Mutations in a nanobody against a bacterial DUF86 domain-containing protein

Target sequence: MKDYKIFLRHILTEAEVLERNSVNLRYDDFINNEILCRAFIRSLEIIGEAVKNIPDNIKEKYSDVEWKKLAGMRDKLIHHYFGIDYEMIWDAINRKIPQLKIQVERMIEKES

Starting nanobody (VHH): EVQLVESGGGLVQAGGSLRLSCVASGIDISNDYMAWYRQPPGNERDWVATIINKYTKYADSVKGRFTVSRDNAKNTLYLQMNSLEPEDTATYYCWDRYYAIWGQGTLVTVSS

Co-folded model of the target and the binder:
Amino acid sequence: MKDYKIFLRHILTEAEVLERNSVNLRYDDFINNEILCRAFIRSLEIIGEAVKNIPDNIKEKYSDVEWKKLAGMRDKLIHHYFGIDYEMIWDAINRKIPQLKIQVERMIEKES
Amino acid sequence: EVQLVESGGGLVQAGGSLRLSCVASGIDISNDYMAWYRQPPGNERDWVATIINKYTKYADSVKGRFTVSRDNAKNTLYLQMNSLEPEDTATYYCWDRYYAIWGQGTLVTVSS
């Protein structure tokens, strides 16, 4: 088993958690649910850390994935002066992460 | 007003084809996570197909027969349904994840 494929599976696990727990969620309900918001931030952090363990040659092969943005996501979600960037979390869980899940699923299939 | 409106449903013989449309108003659906669901008579709503950006995914029961696509210029999502079977009889709904909105549905009836 290639070590980086383990990290691809970690990404899928966290992406599934995010997707499952945000079905039909509305923005106003999200920003008012502190526990859910903290859970989403944690899952996004786990994804960002897993991305850092993906080799550069793999990232180059699948350049349609926003690897750099994903790896740096934690720093963008929390600002020194403004706190949590709820709009960025919302965009990630409803647009970026669902797309990443499909991209990683196809990577696992192709590299198997 | 923000809404999704499905059209293109109707009565069709088994083996036939239909193309469903979902026109979005008040929002830009370009690259959005959108999906088609269907609700057979007396049953729950089942997932059919998803499109995120340019990536697509299908339920096993429709793979190879159905194709989801999007025309960003017309702000419209499509479902091309080929080789229709009586089991495809359902009300078909489009859904946008980011805005958490559903269309009102369009009825597809496939006669044997």

The starting binder sits against a mostly helical face of the target. Its CDR1 reaches target Glu19, Arg95 and Pro98, its CDR2 lies along the helix from target Pro98 to Arg106, and its CDR3 meets target Glu19, Ser22, Trp90, Asn94 and Arg95. Numbering is sequential along each chain, not by an antibody scheme.

All structures and binding outcomes here are computed, not measured. Each mutant is built on, and compared with, the best design so far, called the reference.

1. Alanine in place of binder Ile52 produces much looser predicted binding than the reference. Isoleucine packs against target Pro98, Gln99 and Ile102, whereas the mutant has no reliable pose. A methyl group is probably too small to cover this patch.

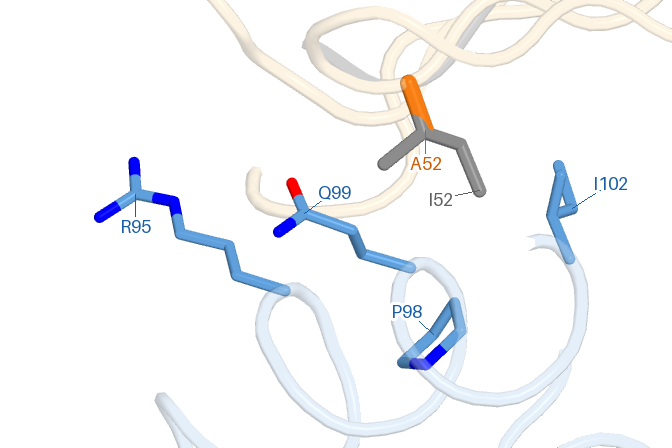
Alanine in place of binder Ile52, overlaid on the reference pose near target Pro98, Gln99 and Ile102, with the old side chain gray, the new one orange and target residues blue. Here and below, any dashes link polar atoms that lie close in one sampled model; the description keeps to bonds found in a majority of the models.

2. With serine in place of binder Tyr33, affinity is estimated to be far lower. Tyrosine hydrogen-bonds to target Glu19 and rests on target Pro98. The mutant cannot be placed confidently; serine keeps a hydroxyl but presumably lacks the reach.

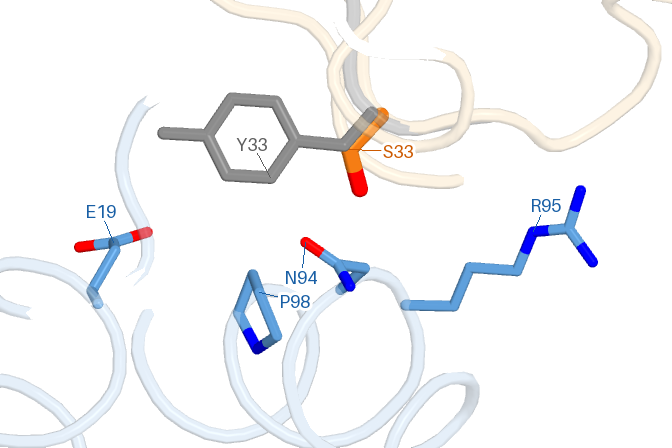
Serine in place of binder Tyr33, overlaid on the reference pose near target Glu19 and Pro98.

3. Incorporating serine in place of binder Tyr55 is predicted to reduce affinity sharply. Tyrosine lies across target Gln99, Ile102 and Gln103, hydrogen-bonding to the last. The mutant's pose is uncertain, and lost packing is a plausible cause.

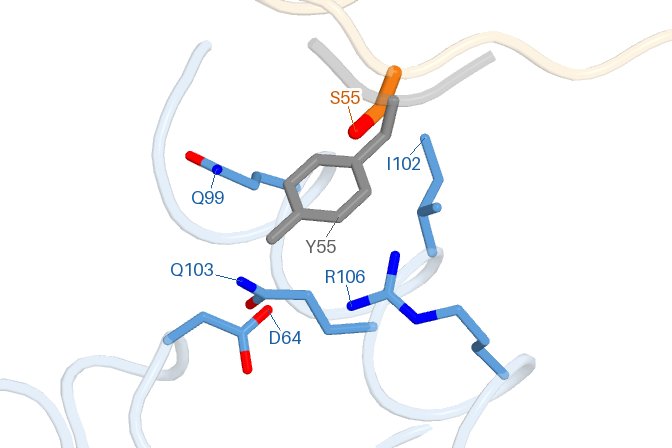
Serine in place of binder Tyr55, near target Gln99, Ile102 and Gln103.

4. Leucine in place of binder Tyr33, with glutamate in place of Tyr99, produces much looser modelled binding. No dependable pose emerges. Leucine cannot hydrogen-bond to target Glu19, while Tyr99 only grazes target Arg26 and Arg95. That makes position 33 the likelier cause, though this pair cannot settle it.

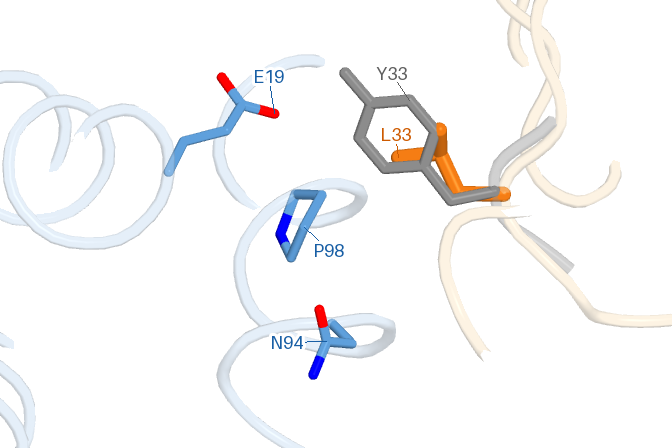
Leucine in place of binder Tyr33, overlaid on the reference pose near target Glu19 and Pro98.

5. With glutamate in place of binder Ile52, estimated affinity falls far below that of the reference. The mutant finds no convincing pose. Burying a carboxylate against nonpolar target Pro98 and Ile102 is probably costly.

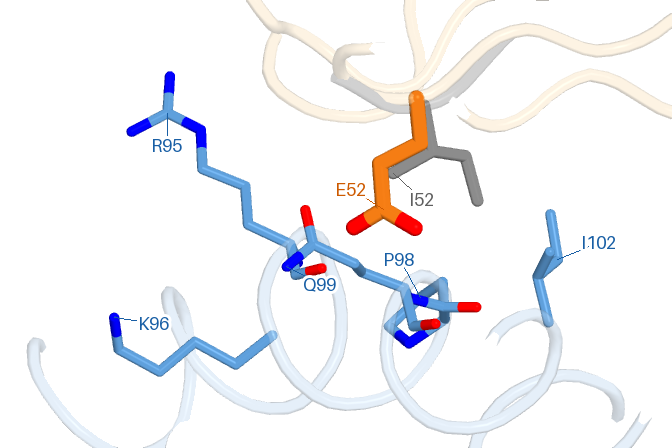
Glutamate in place of binder Ile52, overlaid on the reference pose near target Pro98, Gln99 and Ile102.

6. Incorporating lysine in place of binder Tyr98 is expected to boost affinity. Tyrosine packs against target Trp90 and Arg95, whereas lysine only brushes target Trp90 and Asn94. Binder Tyr33 gains packing on target Asn94, and binder Asp32 loses its salt bridge to target Arg95. These shifts do not clearly explain the gain. This mutant becomes the reference.

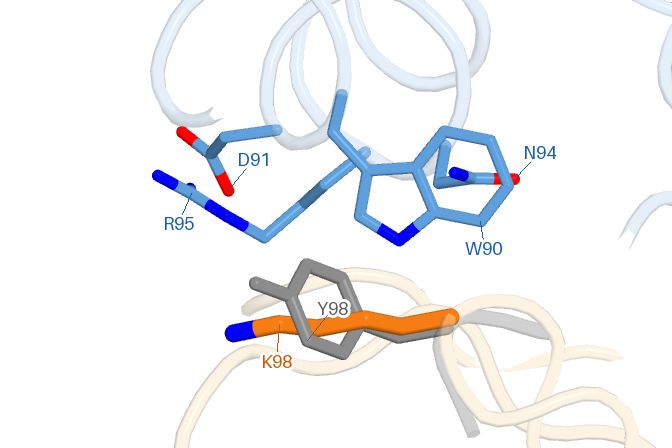
Lysine in place of binder Tyr98, near target Trp90, Asn94 and Arg95.

7. Tyrosine in place of binder Arg97 produces much looser predicted binding. Arginine hydrogen-bonds to target Ser22, Asn94 and the Glu19 backbone, and packs against Glu19 and Asn94. The mutant has no trustworthy pose, suggesting that a rigid, neutral ring suits this polar site poorly.

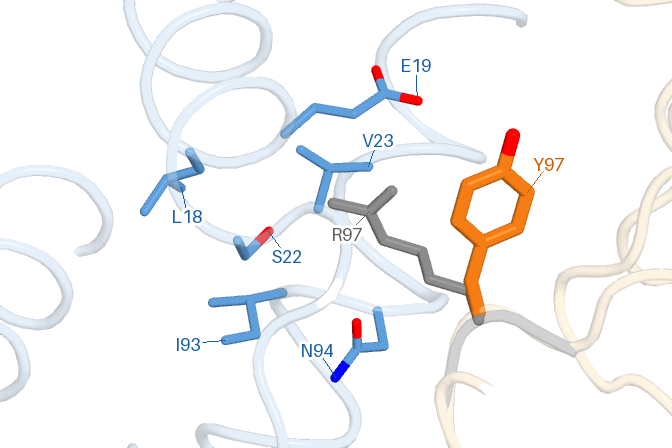
Tyrosine in place of binder Arg97, overlaid on the reference pose near target Glu19, Ser22 and Asn94.

8. With tryptophan in place of binder Ala100, affinity is estimated to be much lower. Alanine sits against Asn24 in a target loop. The mutant's placement is unresolved, perhaps because the indole is too bulky to fit there.

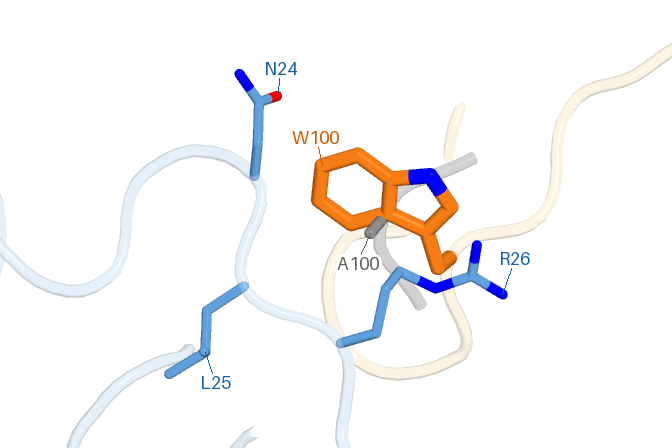
Tryptophan in place of binder Ala100, near target Asn24, Leu25 and Arg26.

9. Incorporating arginine in place of binder Asn31 is predicted to leave affinity about the same. Asparagine hardly meets target Arg95. Arginine packs against it but brings like charges together, and the effects may cancel. The reference keeps Asn31.

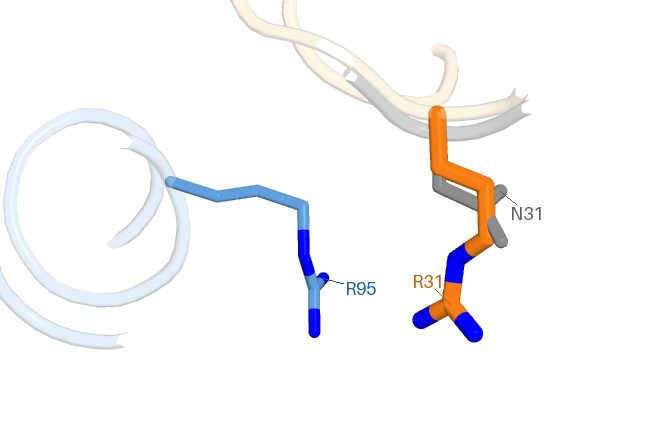
Arginine in place of binder Asn31, near target Arg95.

10. Leucine in place of binder Tyr55, with valine in place of Ala100, produces tighter modelled binding. Leucine retains packing on target Ile102 but gives up tyrosine's contacts with target Gln99 and Gln103, including the hydrogen bond. Valine keeps the contact with target Asn24 and adds packing and a backbone hydrogen bond with target Arg26. Neither mutation can be credited alone, and both enter the reference.

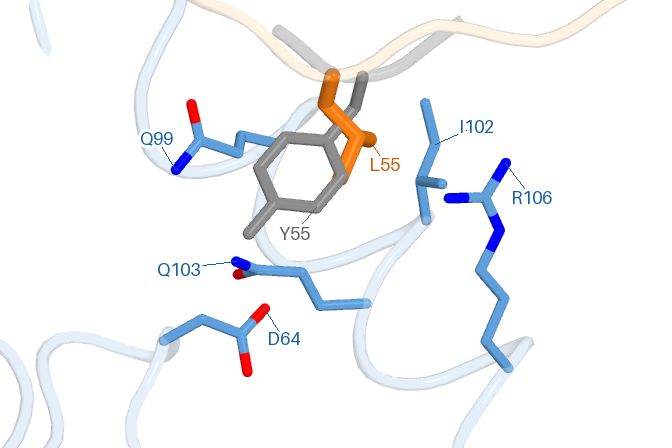
Leucine in place of binder Tyr55, near target Gln99, Ile102 and Gln103.

11. With valine in place of binder Leu55, estimated affinity is close to that of the reference. Valine touches target Gln99 and Gln103 as well as Ile102, without evident benefit. Given the serine result, nonpolar packing seems to matter here more than exact shape. Leu55 stays.

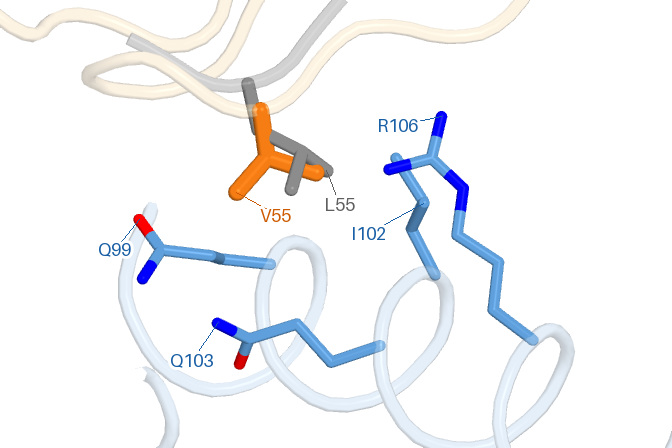
Valine in place of binder Leu55, near target Gln99, Ile102 and Gln103.

12. Incorporating threonine in place of binder Tyr33 and serine in place of Ile52 is expected to reduce affinity greatly. In the reference both residues pack on target Pro98, with Ile52 now also against target Arg95 and Gln99. The mutant lacks a credible pose, and either shortened side chain could be responsible.

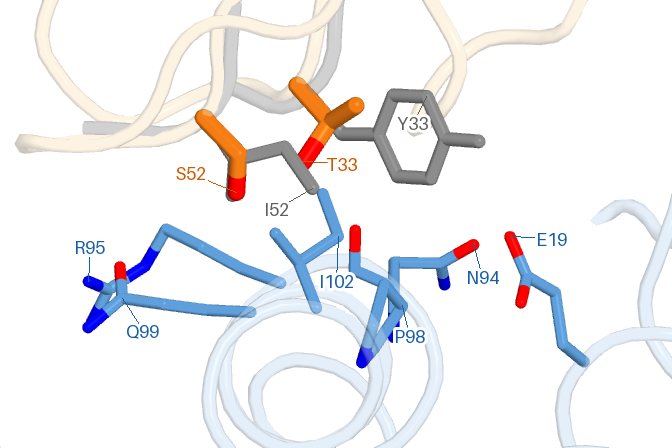
Threonine and serine in place of binder Tyr33 and Ile52, overlaid on the reference pose near target Glu19, Pro98 and Gln99.

13. Aspartate in place of binder Tyr33, with lysine in place of Arg97, produces much looser predicted binding. Both original residues hydrogen-bond to target Glu19, and the mutant has no reliable placement. Aspartate removes the ring and may repel that glutamate, but the pair leaves each mutation's share unknown.

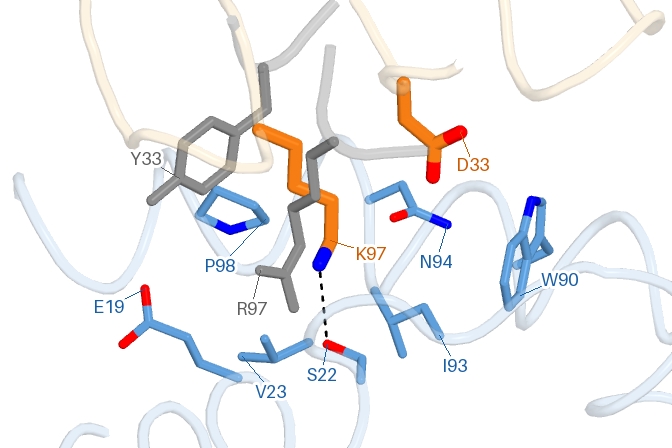
Aspartate and lysine in place of binder Tyr33 and Arg97, near target Glu19, Ser22, Asn94 and Pro98.

14. With leucine alone in place of binder Tyr33, affinity is estimated to be far lower. The pose is again uncertain, so mutant 4's loss need not involve its glutamate. Nonpolar bulk apparently cannot replace a ring that both covers target Pro98 and carries a hydroxyl to target Glu19.

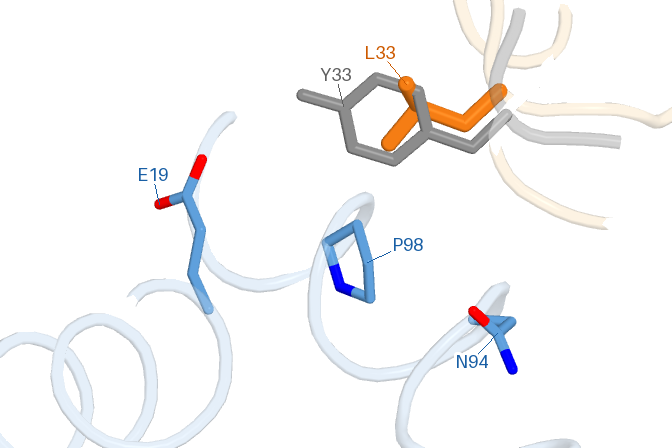
Leucine in place of binder Tyr33, near target Glu19, Asn94 and Pro98.

15. Incorporating aspartate in place of binder Ile52 is predicted to reduce affinity steeply. No firm pose results. Although target Arg95 offers an opposite charge nearby, this apparently cannot make up for isoleucine's packing on target Arg95, Pro98 and Gln99.

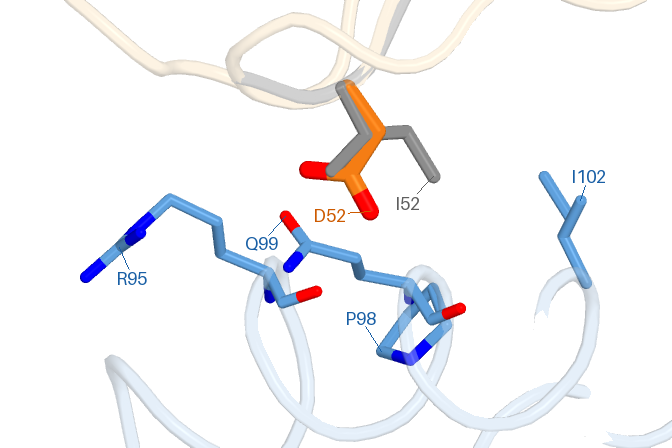
Aspartate in place of binder Ile52, overlaid on the reference pose near target Arg95, Pro98 and Gln99.

16. Phenylalanine in place of binder Ile52 produces much looser computed binding. The mutant cannot be positioned with confidence. Taken with the smaller and acidic replacements, this suggests that the site over target Pro98 selects for size and shape as well as nonpolar character.

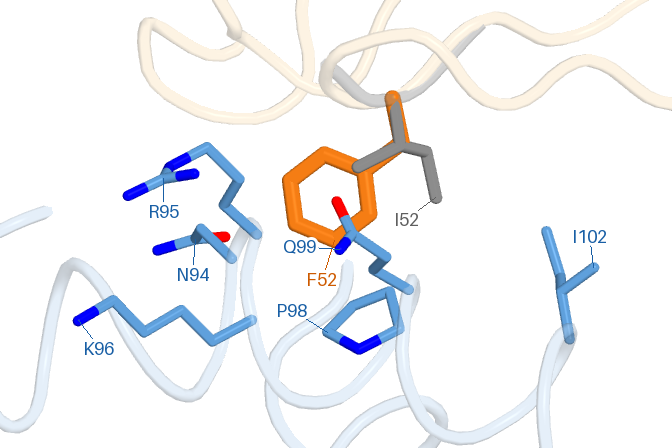
Phenylalanine in place of binder Ile52, overlaid on the reference pose near target Arg95, Pro98 and Gln99.

17. With lysine alone in place of binder Arg97, affinity is estimated to be higher. Lysine keeps the hydrogen bonds to target Ser22 and Asn94 and the packing on Asn94, but loses arginine's contacts with target Glu19. Its slimmer tip may fit better, though the contacts do not establish why. The result points to aspartate as the cause of mutant 13's loss. Lys97 joins the reference.

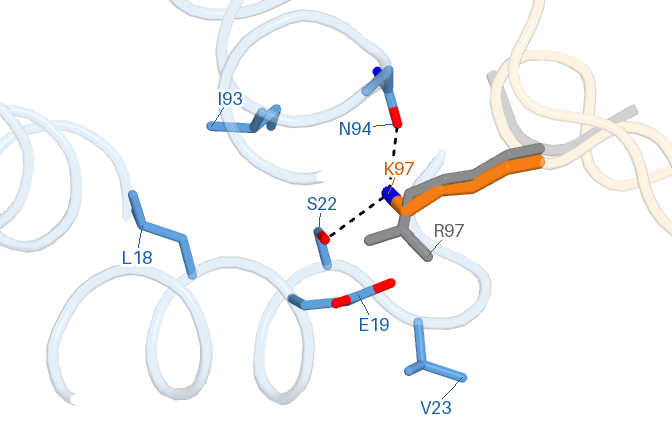
Lysine in place of binder Arg97, near target Glu19, Ser22 and Asn94.

18. Incorporating histidine in place of binder Tyr99 is expected to make little difference to affinity. Tyrosine only skims target Arg26, and histidine makes no lasting contact, so this position appears peripheral. Tyr99 stays.

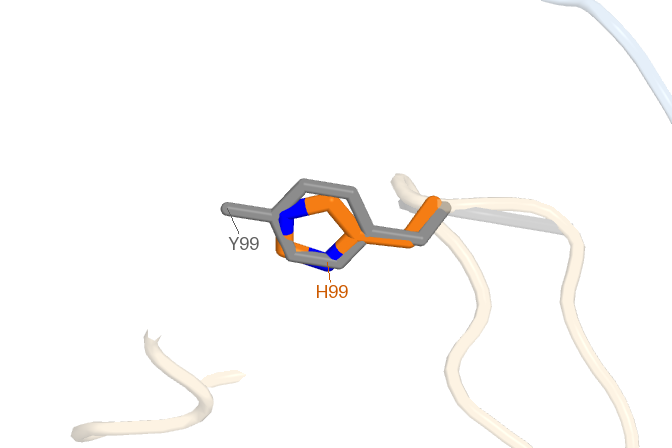
Histidine in place of binder Tyr99, with no target residue close enough to be drawn.

The best design overall is mutant 17, which differs from the start by Leu55, Lys97, Lys98 and Val100. Its modelled interface is confident, and its predicted binding is far stronger than the starting design's.

Final sequence: EVQLVESGGGLVQAGGSLRLSCVASGIDISNDYMAWYRQPPGNERDWVATIINKLTKYADSVKGRFTVSRDNAKNTLYLQMNSLEPEDTATYYCWDKKYVIWGQGTLVTVSS

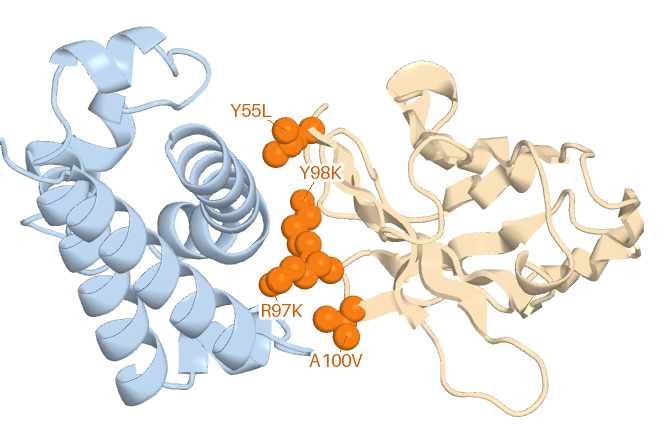
The final complex, with the target pale blue, the binder pale orange and side chains that differ from the start as orange spheres.

The predictions favor a binder centered on target Pro98, with tyrosine at binder position 33 reaching target Glu19 and isoleucine at position 52 packing alongside. Every replacement tried at these positions brings a large predicted loss. Binder position 55 suits a nonpolar side chain, leucine or valine, against target Ile102. Nearby, binder Asn53 hydrogen-bonds to target Gln99, Thr56 makes a backbone hydrogen bond with target Arg106, and Lys57 forms a salt bridge with target Glu105, although none of these was varied.

In CDR3, the predictions favor a flexible, positive hydrogen-bond donor at position 97 for target Ser22 and Asn94, with lysine ahead of arginine. They also prefer lysine to tyrosine at 98, which in the final design packs on target Trp90 and Asn94. A compact residue fits position 100 beside target Asn24 and Arg26, though valine was tested only together with Leu55. Binder positions 31 and 99 look more tolerant. The choices to avoid are short or aliphatic side chains at 33, small, acidic or aromatic ones at 52, serine at 55, and large rings at 97 or 100.